# Mutating an antibody Fv against a Microbacterium DUF222 domain-containing protein

The antibody covers a largely helical surface of its target, a DUF222 domain-containing protein from Microbacterium. Leucine, alanine and threonine side chains line much of this patch, and a loop ending in a tryptophan borders it. All structures and binding effects described here come from computation, and none has been measured in the laboratory.

Target sequence: MTTIDQRCADILAPATELLAATVSAGFNQTGIPSALEAARELRAVLAQGTDGISSDTYLDWHATADDMLESMIRELEQGDPVAARKILTDPRLGLHKLTIACAGMPGW

Starting Fv: VH: QVQLKQSGPGLVQPSQSLSITCTVSGFALILSTIHWVRQSPGKGLEWLGVIEIFDPTSYNTPFTSRLSINKDNSKSQVFFKMNSLQSNDTAIYYCARQNNADKGVFHYWGQGTLVTVSA VL: DILLTQSPVILSVSPGERVSFSCRASQSISNNLHWYQQRTNGSPRLLIKYASTLMDGIPSRFSGSGSGTDFTLSINSVESEDIADYYCQQGREEPYTFGAGTKLELK

VH and VL are each numbered sequentially from their first residue. Every step mutates the baseline, the best design so far, and is compared with it.

## Step 1: VH R to M at position 97

In CDR-H3, VH R97 hydrogen-bonds to the backbone of target W108. Replacing it with methionine is predicted to be strongly deleterious, and the variant has no reliable bound structure. Methionine is long and flexible but cannot donate that bond, which probably helps anchor the antibody. R97 stays.

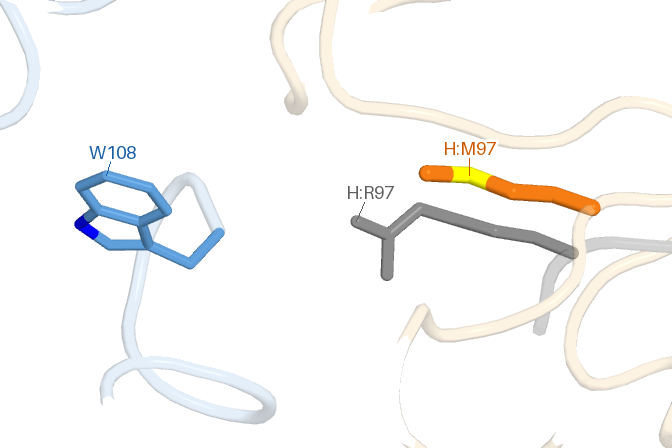
VH R to M at position 97 beside target W108, with the old side chain gray, the new one orange and target residues blue. In every panel, a dashed line is a polar contact in that particular model; the description keeps to bonds found in a majority of the models.

## Step 2: VH L to F at position 31

VH L31, in CDR-H1, rests against target W108. The change to phenylalanine is predicted to be neutral. The ring keeps that contact and also reaches target L12, A15, T16, L19, L95 and T99. Wider contact alone brings no clear gain here, and the baseline keeps leucine.

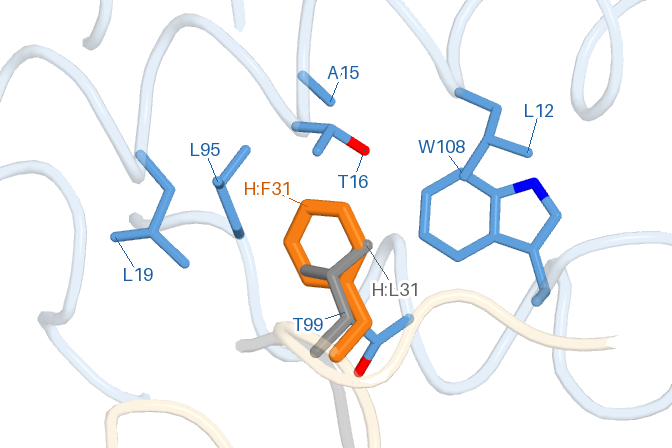
VH L to F at position 31, with target L12, A15, T16, L19, L95, T99 and W108.

## Step 3: VH F to H at position 54

VH F54, in CDR-H2, sits among target L19, T89, L95 and H96. With histidine there, the design scores far below the baseline and cannot be placed with confidence. The smaller, more polar ring probably suits this leucine-lined site poorly.

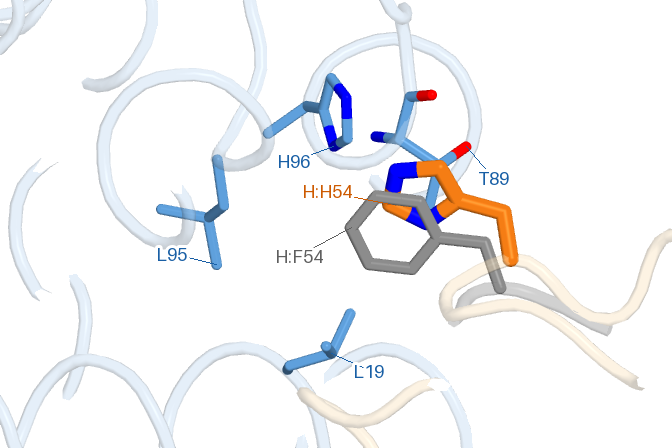
VH F to H at position 54, with target L19, T89, L95 and H96.

## Step 4: VH F to T at position 54

Threonine now replaces the same ring between target L19, T89, L95 and H96. This variant is predicted to bind far worse, again without a dependable pose. A short, branched side chain probably cannot span the site, so F54 remains.

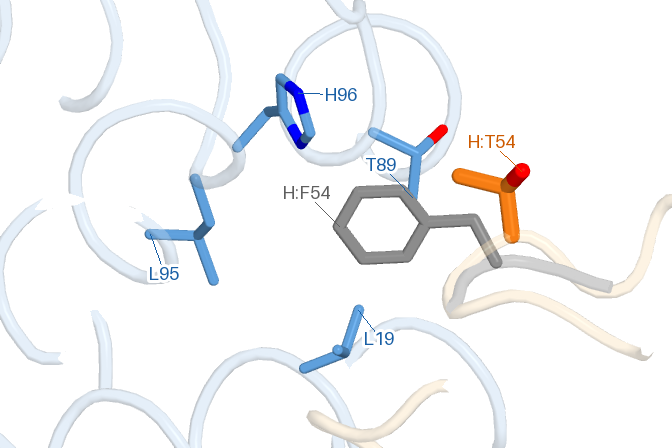
VH F to T at position 54, shown against target L19, T89, L95 and H96.

## Step 5: VH N to G at position 99

VH N99, in CDR-H3, touches target A103. Glycine scores below the baseline and leaves the binding mode uncertain. Removing the side chain may both cost that contact and loosen the loop carrying VH R97 and N100. The mutation is dropped.

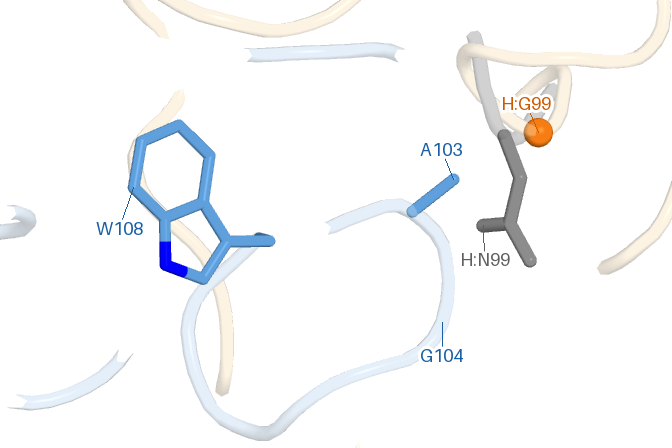
VH N to G at position 99, near target A103, G104 and W108.

## Step 6: VH L to F at position 31, I to L at 53, F to Y at 54

In the baseline, VH L31 meets target W108, VH I53 meets T99, and VH F54 meets L19, T89, L95 and H96. The combination is predicted to be deleterious and is set aside.

VH F31 spreads across the target, but VH L53 only grazes H96 and T99, and VH Y54 keeps just L19 and T89. Since F31 alone is neutral, the looser CDR-H2 fit is a plausible cause in this setting.

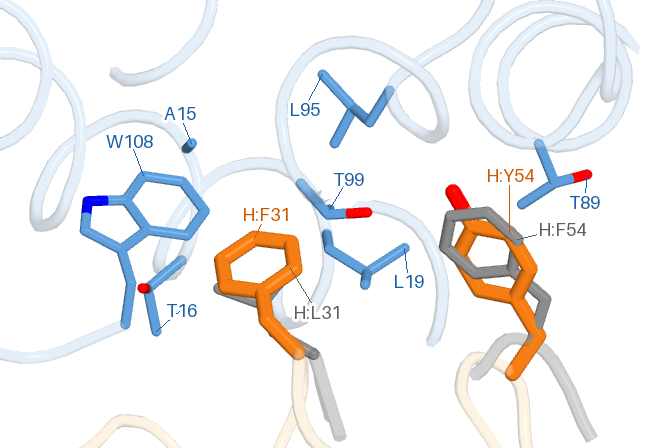
VH L to F at position 31 and F to Y at 54, with target A15, T16, L19, T89, L95, T99 and W108.

## Step 7: VH L to F at position 31, S to A at 32, N to L at 99

VH L31 contacts target W108 and VH N99 contacts A103, while VH S32 has no lasting partner on the target. Together these mutations score above the baseline, and all three are carried forward.

VH F31 makes the broad contacts of step 2, and A32 stays clear of the target. VH L99 lies against target G104, and VH N100, which hydrogen-bonds to target T99, now also touches I100. CDR-H3 may be better seated, though no single mutation can be credited.

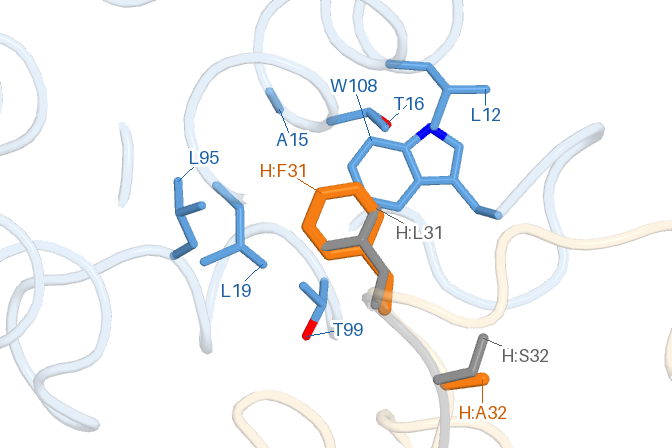
VH L to F at position 31 and S to A at 32, with target L12, A15, T16, L19, L95, T99 and W108.

## Step 8: VH F to Y at position 54, VH L to Y at 99, VL N to Y at 32

VH F54 now touches target L19 and T89, and VH L99 touches G104. VL N32, in CDR-L1, makes no consistent contact. The triple tyrosine variant is predicted to bind far worse and is discarded. No credible pose emerges; added bulk may crowd the interface, but the responsible position is unknown.

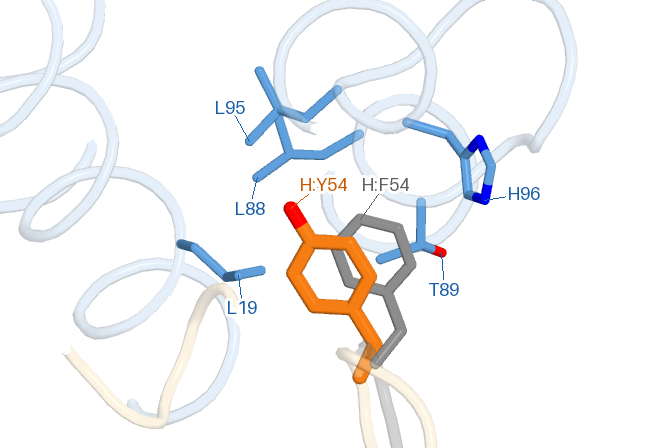
VH F to Y at position 54, overlaid on the earlier design's pose, with target L19, L88, T89, L95 and H96.

## Step 9: VH I to V at position 53

VH I53 leans on target T99. Shortening it to valine is predicted to be beneficial, and V53 joins the baseline. Valine itself only brushes target H96 and T99, but neighboring VH F54 regains L95 and H96. The trimmed side chain may let that ring settle more fully.

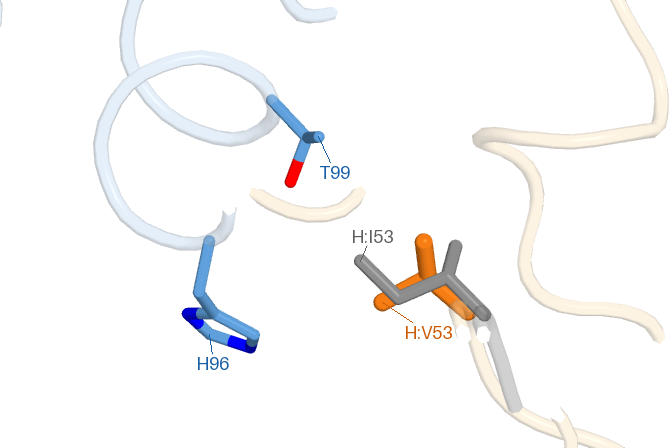
VH I to V at position 53, beside target H96 and T99.

## Step 10: VH I to L at position 30, F to T at 54, N to K at 100

VH I30 covers target L19 and A20, and VH F54 contacts L19, T89, L95 and H96. VH N100 hydrogen-bonds to target T99 and touches I100. The variant scores far below the baseline, with no trustworthy complex. Threonine at 54 is already strongly deleterious alone in step 4, so little can be learned about the other mutations. None is kept.

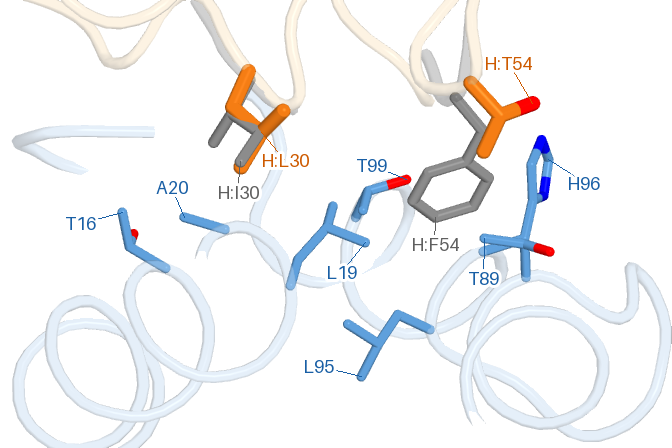
VH F to T at position 54 and I to L at 30, overlaid on the earlier pose, with target L19, A20, T89, L95 and H96.

## Step 11: VH I to V at position 30, V to F at 53, N to K at 100

These mutations alter the VH I30 contact with target L19 and A20, the light VH V53 contact with H96 and T99, and the VH N100 bond to T99. The set is predicted to be strongly deleterious and yields no settled pose. Lysine may be too long to reproduce asparagine's bond, or phenylalanine too bulky for position 53. The baseline stands.

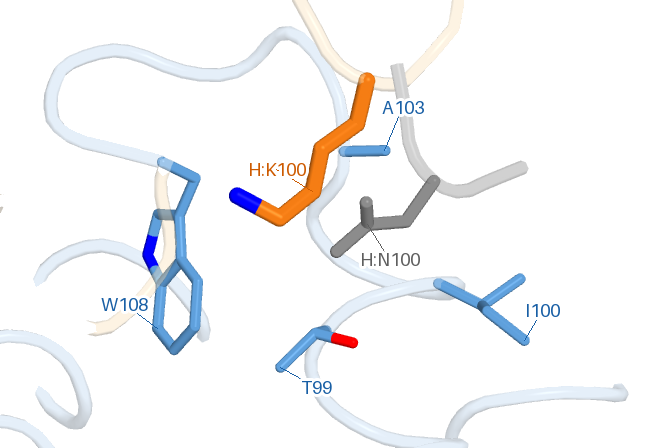
VH N to K at position 100, with target T99, I100, A103 and W108.

## Step 12: VH V to L at position 53, F to Y at 54, P to E at 56

VH V53 skims target H96 and T99, VH F54 lies against L19, T89, L95 and H96, and VH P56 has no stable target contact. This design is predicted to bind far better and becomes the baseline.

VH L53 packs against target L95, H96 and T99. VH Y54 touches L19, T89 and H96 and hydrogen-bonds to the backbone of L88 and L95, a polar link phenylalanine's ring cannot supply. VH E56 stays off the target, while VH F31 loses L95 and VH L99 loosens from G104.

The same L53 and Y54 pair appears in step 6 without these bonds. That design lacks VH A32, E56 and L99, so the surroundings seem to matter. Replacing the rigid proline may let CDR-H2 adjust, although no variant tests this alone.

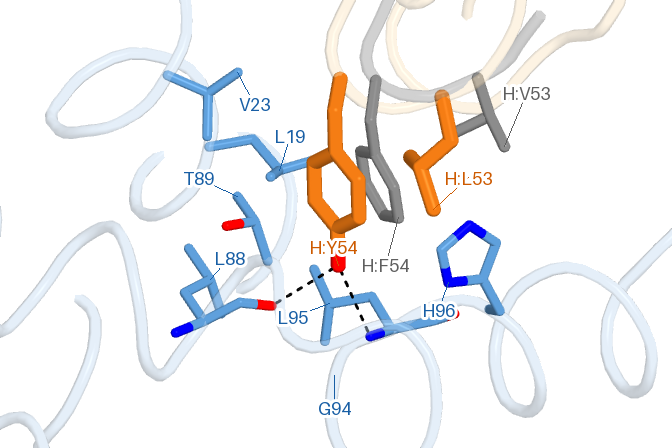
VH F to Y at position 54 and V to L at 53, with target L19, V23, L88, T89, G94, L95 and H96.

## Step 13: VH F to H at position 27, F to L at 31, L to N at 99

VH F27 lightly touches target G107 and W108, and VH L99 grazes A103 and G104. VH F31 spans target L12, A15, T16, L19, T99 and W108. The variant scores far below the baseline and is not retained.

VH H27 presses closer to target G107 and W108, but the backbone hydrogen bond between VH A28 and G107 disappears. VH L31 reaches only T16 and W108, VH N99 just skims G104, and VH N100 loses I100. These losses apparently outweigh new contacts from VH I30, L53 and Y54.

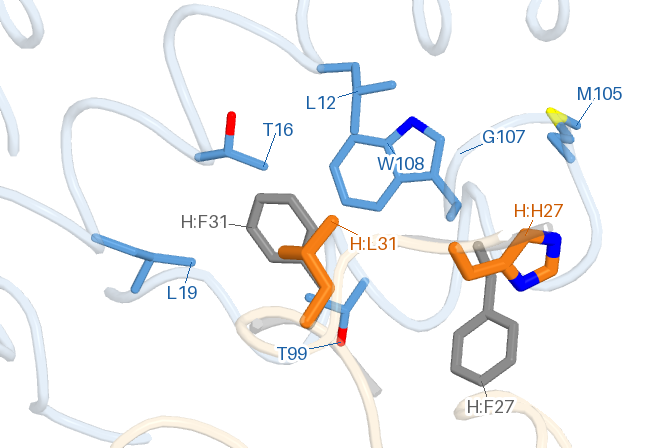
VH F to L at position 31 and F to H at 27, with target L12, T16, L19, T99, G107 and W108.

## Step 14: VH L to F at position 53, Y to F at 54, R to Y at 97

VH L53 contacts target L95, H96 and T99. VH Y54 bonds to the backbone of L88 and L95, and VH R97 to that of W108. The variant is predicted to bind far worse, and its placement is unresolved. Removing both the hydroxyl and the arginine probably costs polar anchors, and the ring at 53 may add crowding. The baseline is unchanged.

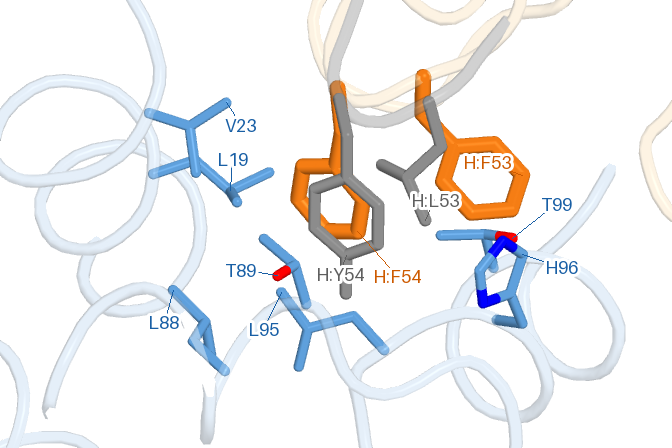
VH Y to F at position 54 and L to F at 53, overlaid on the earlier pose, with target L19, L88, T89, L95, H96 and T99.

## Step 15: VH F to W at position 27, L to Y at 53, Y to S at 54

VH F27 borders target G107 and W108, while VH L53 and Y54 share the site around L95 and H96. These mutations are predicted to be strongly deleterious and are dropped. No convincing complex forms in the model. Serine keeps a hydroxyl but probably lacks tyrosine's reach and packing surface, and the larger rings may also interfere.

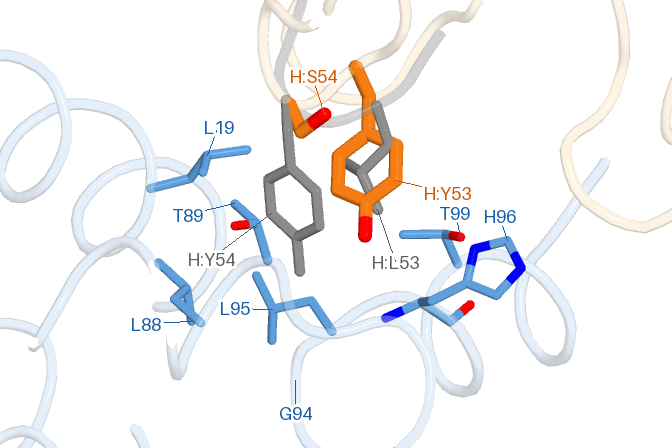
VH Y to S at position 54 and L to Y at 53, with target L19, L88, T89, G94, L95, H96 and T99.

## Step 16: VH F to Y at position 27, I to P at 30, Y to I at 54

VH F27 brushes target G107 and W108, VH I30 covers L19 and A20, and VH Y54 bonds to L88 and L95. The design scores far below the baseline, has no reliable pose and is discarded. Isoleucine offers neither ring nor hydroxyl, and proline may distort CDR-H1; their effects cannot be separated.

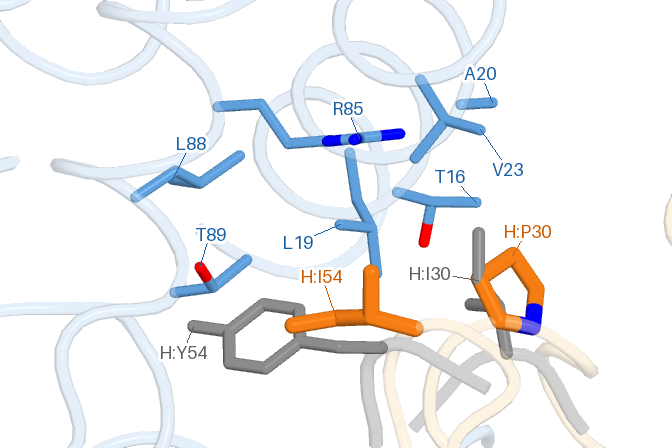
VH Y to I at position 54 and I to P at 30, with target T16, L19, A20, V23, L88 and T89.

## Step 17: VH F to L at position 31

VH F31 lies across target L12, A15, T16, L19, T99 and W108. Restoring leucine is predicted to be deleterious, so F31 stays. Leucine retains T16, L19 and W108 but misses the rest, and new contacts from VH I30 to T16 and VH Y54 to L88 do not appear to compensate. The ring, neutral in step 2, seems to matter once the surrounding residues have changed.

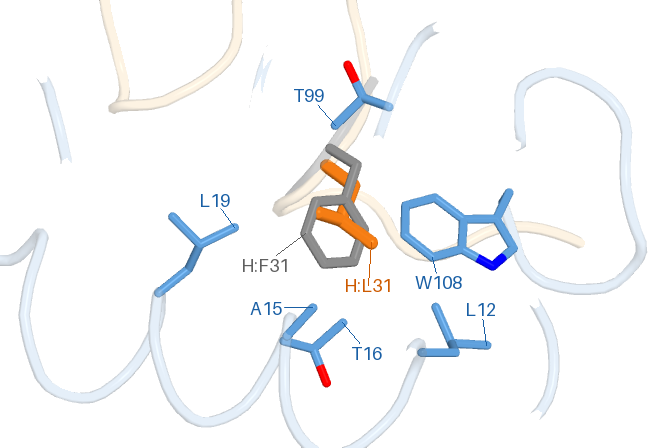
VH F to L at position 31, with target L12, A15, T16, L19, T99 and W108.

## The resulting design

The best design is that of step 12, which has a confidently modelled interface and is predicted to bind far better than the starting Fv. It carries VH F31, A32, L53, Y54, E56 and L99, with VL unchanged.

Final Fv: VH: QVQLKQSGPGLVQPSQSLSITCTVSGFALIFATIHWVRQSPGKGLEWLGVIELYDETSYNTPFTSRLSINKDNSKSQVFFKMNSLQSNDTAIYYCARQLNADKGVFHYWGQGTLVTVSA VL: DILLTQSPVILSVSPGERVSFSCRASQSISNNLHWYQQRTNGSPRLLIKYASTLMDGIPSRFSGSGSGTDFTLSINSVESEDIADYYCQQGREEPYTFGAGTKLELK

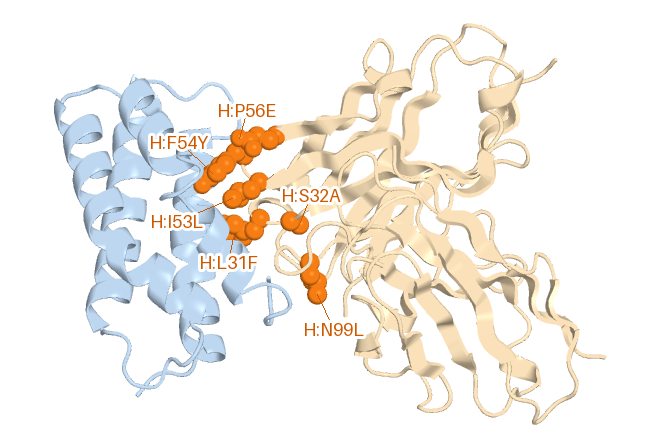
The whole final complex, with the target pale blue, the binder pale orange and side chains that differ from the start as orange spheres.

## What this target wants from a binder

The predictions favor hydrophobic packing on the helices, held in place by hydrogen bonds from VH. In CDR-H1, that means I30 over target L19 and A20, and a phenylalanine at 31 reaching from target L12 to W108. In CDR-H2, they favor a medium aliphatic residue at 53 beside a large aromatic at 54. The best pairing is leucine and tyrosine, in a setting that lets the tyrosine bond to the target backbone at L88 and L95.

The other polar links to preserve are VH R97 to the W108 backbone, VH N100 to T99, and the VH A28 backbone to G107.

The predictions argue against histidine or small side chains at VH 54, methionine at 97 and glycine at 99. Aromatics at 53, lysine at 100 and replacements at 27 or 30 occur only in poorly scoring combinations, so the case against each is less certain.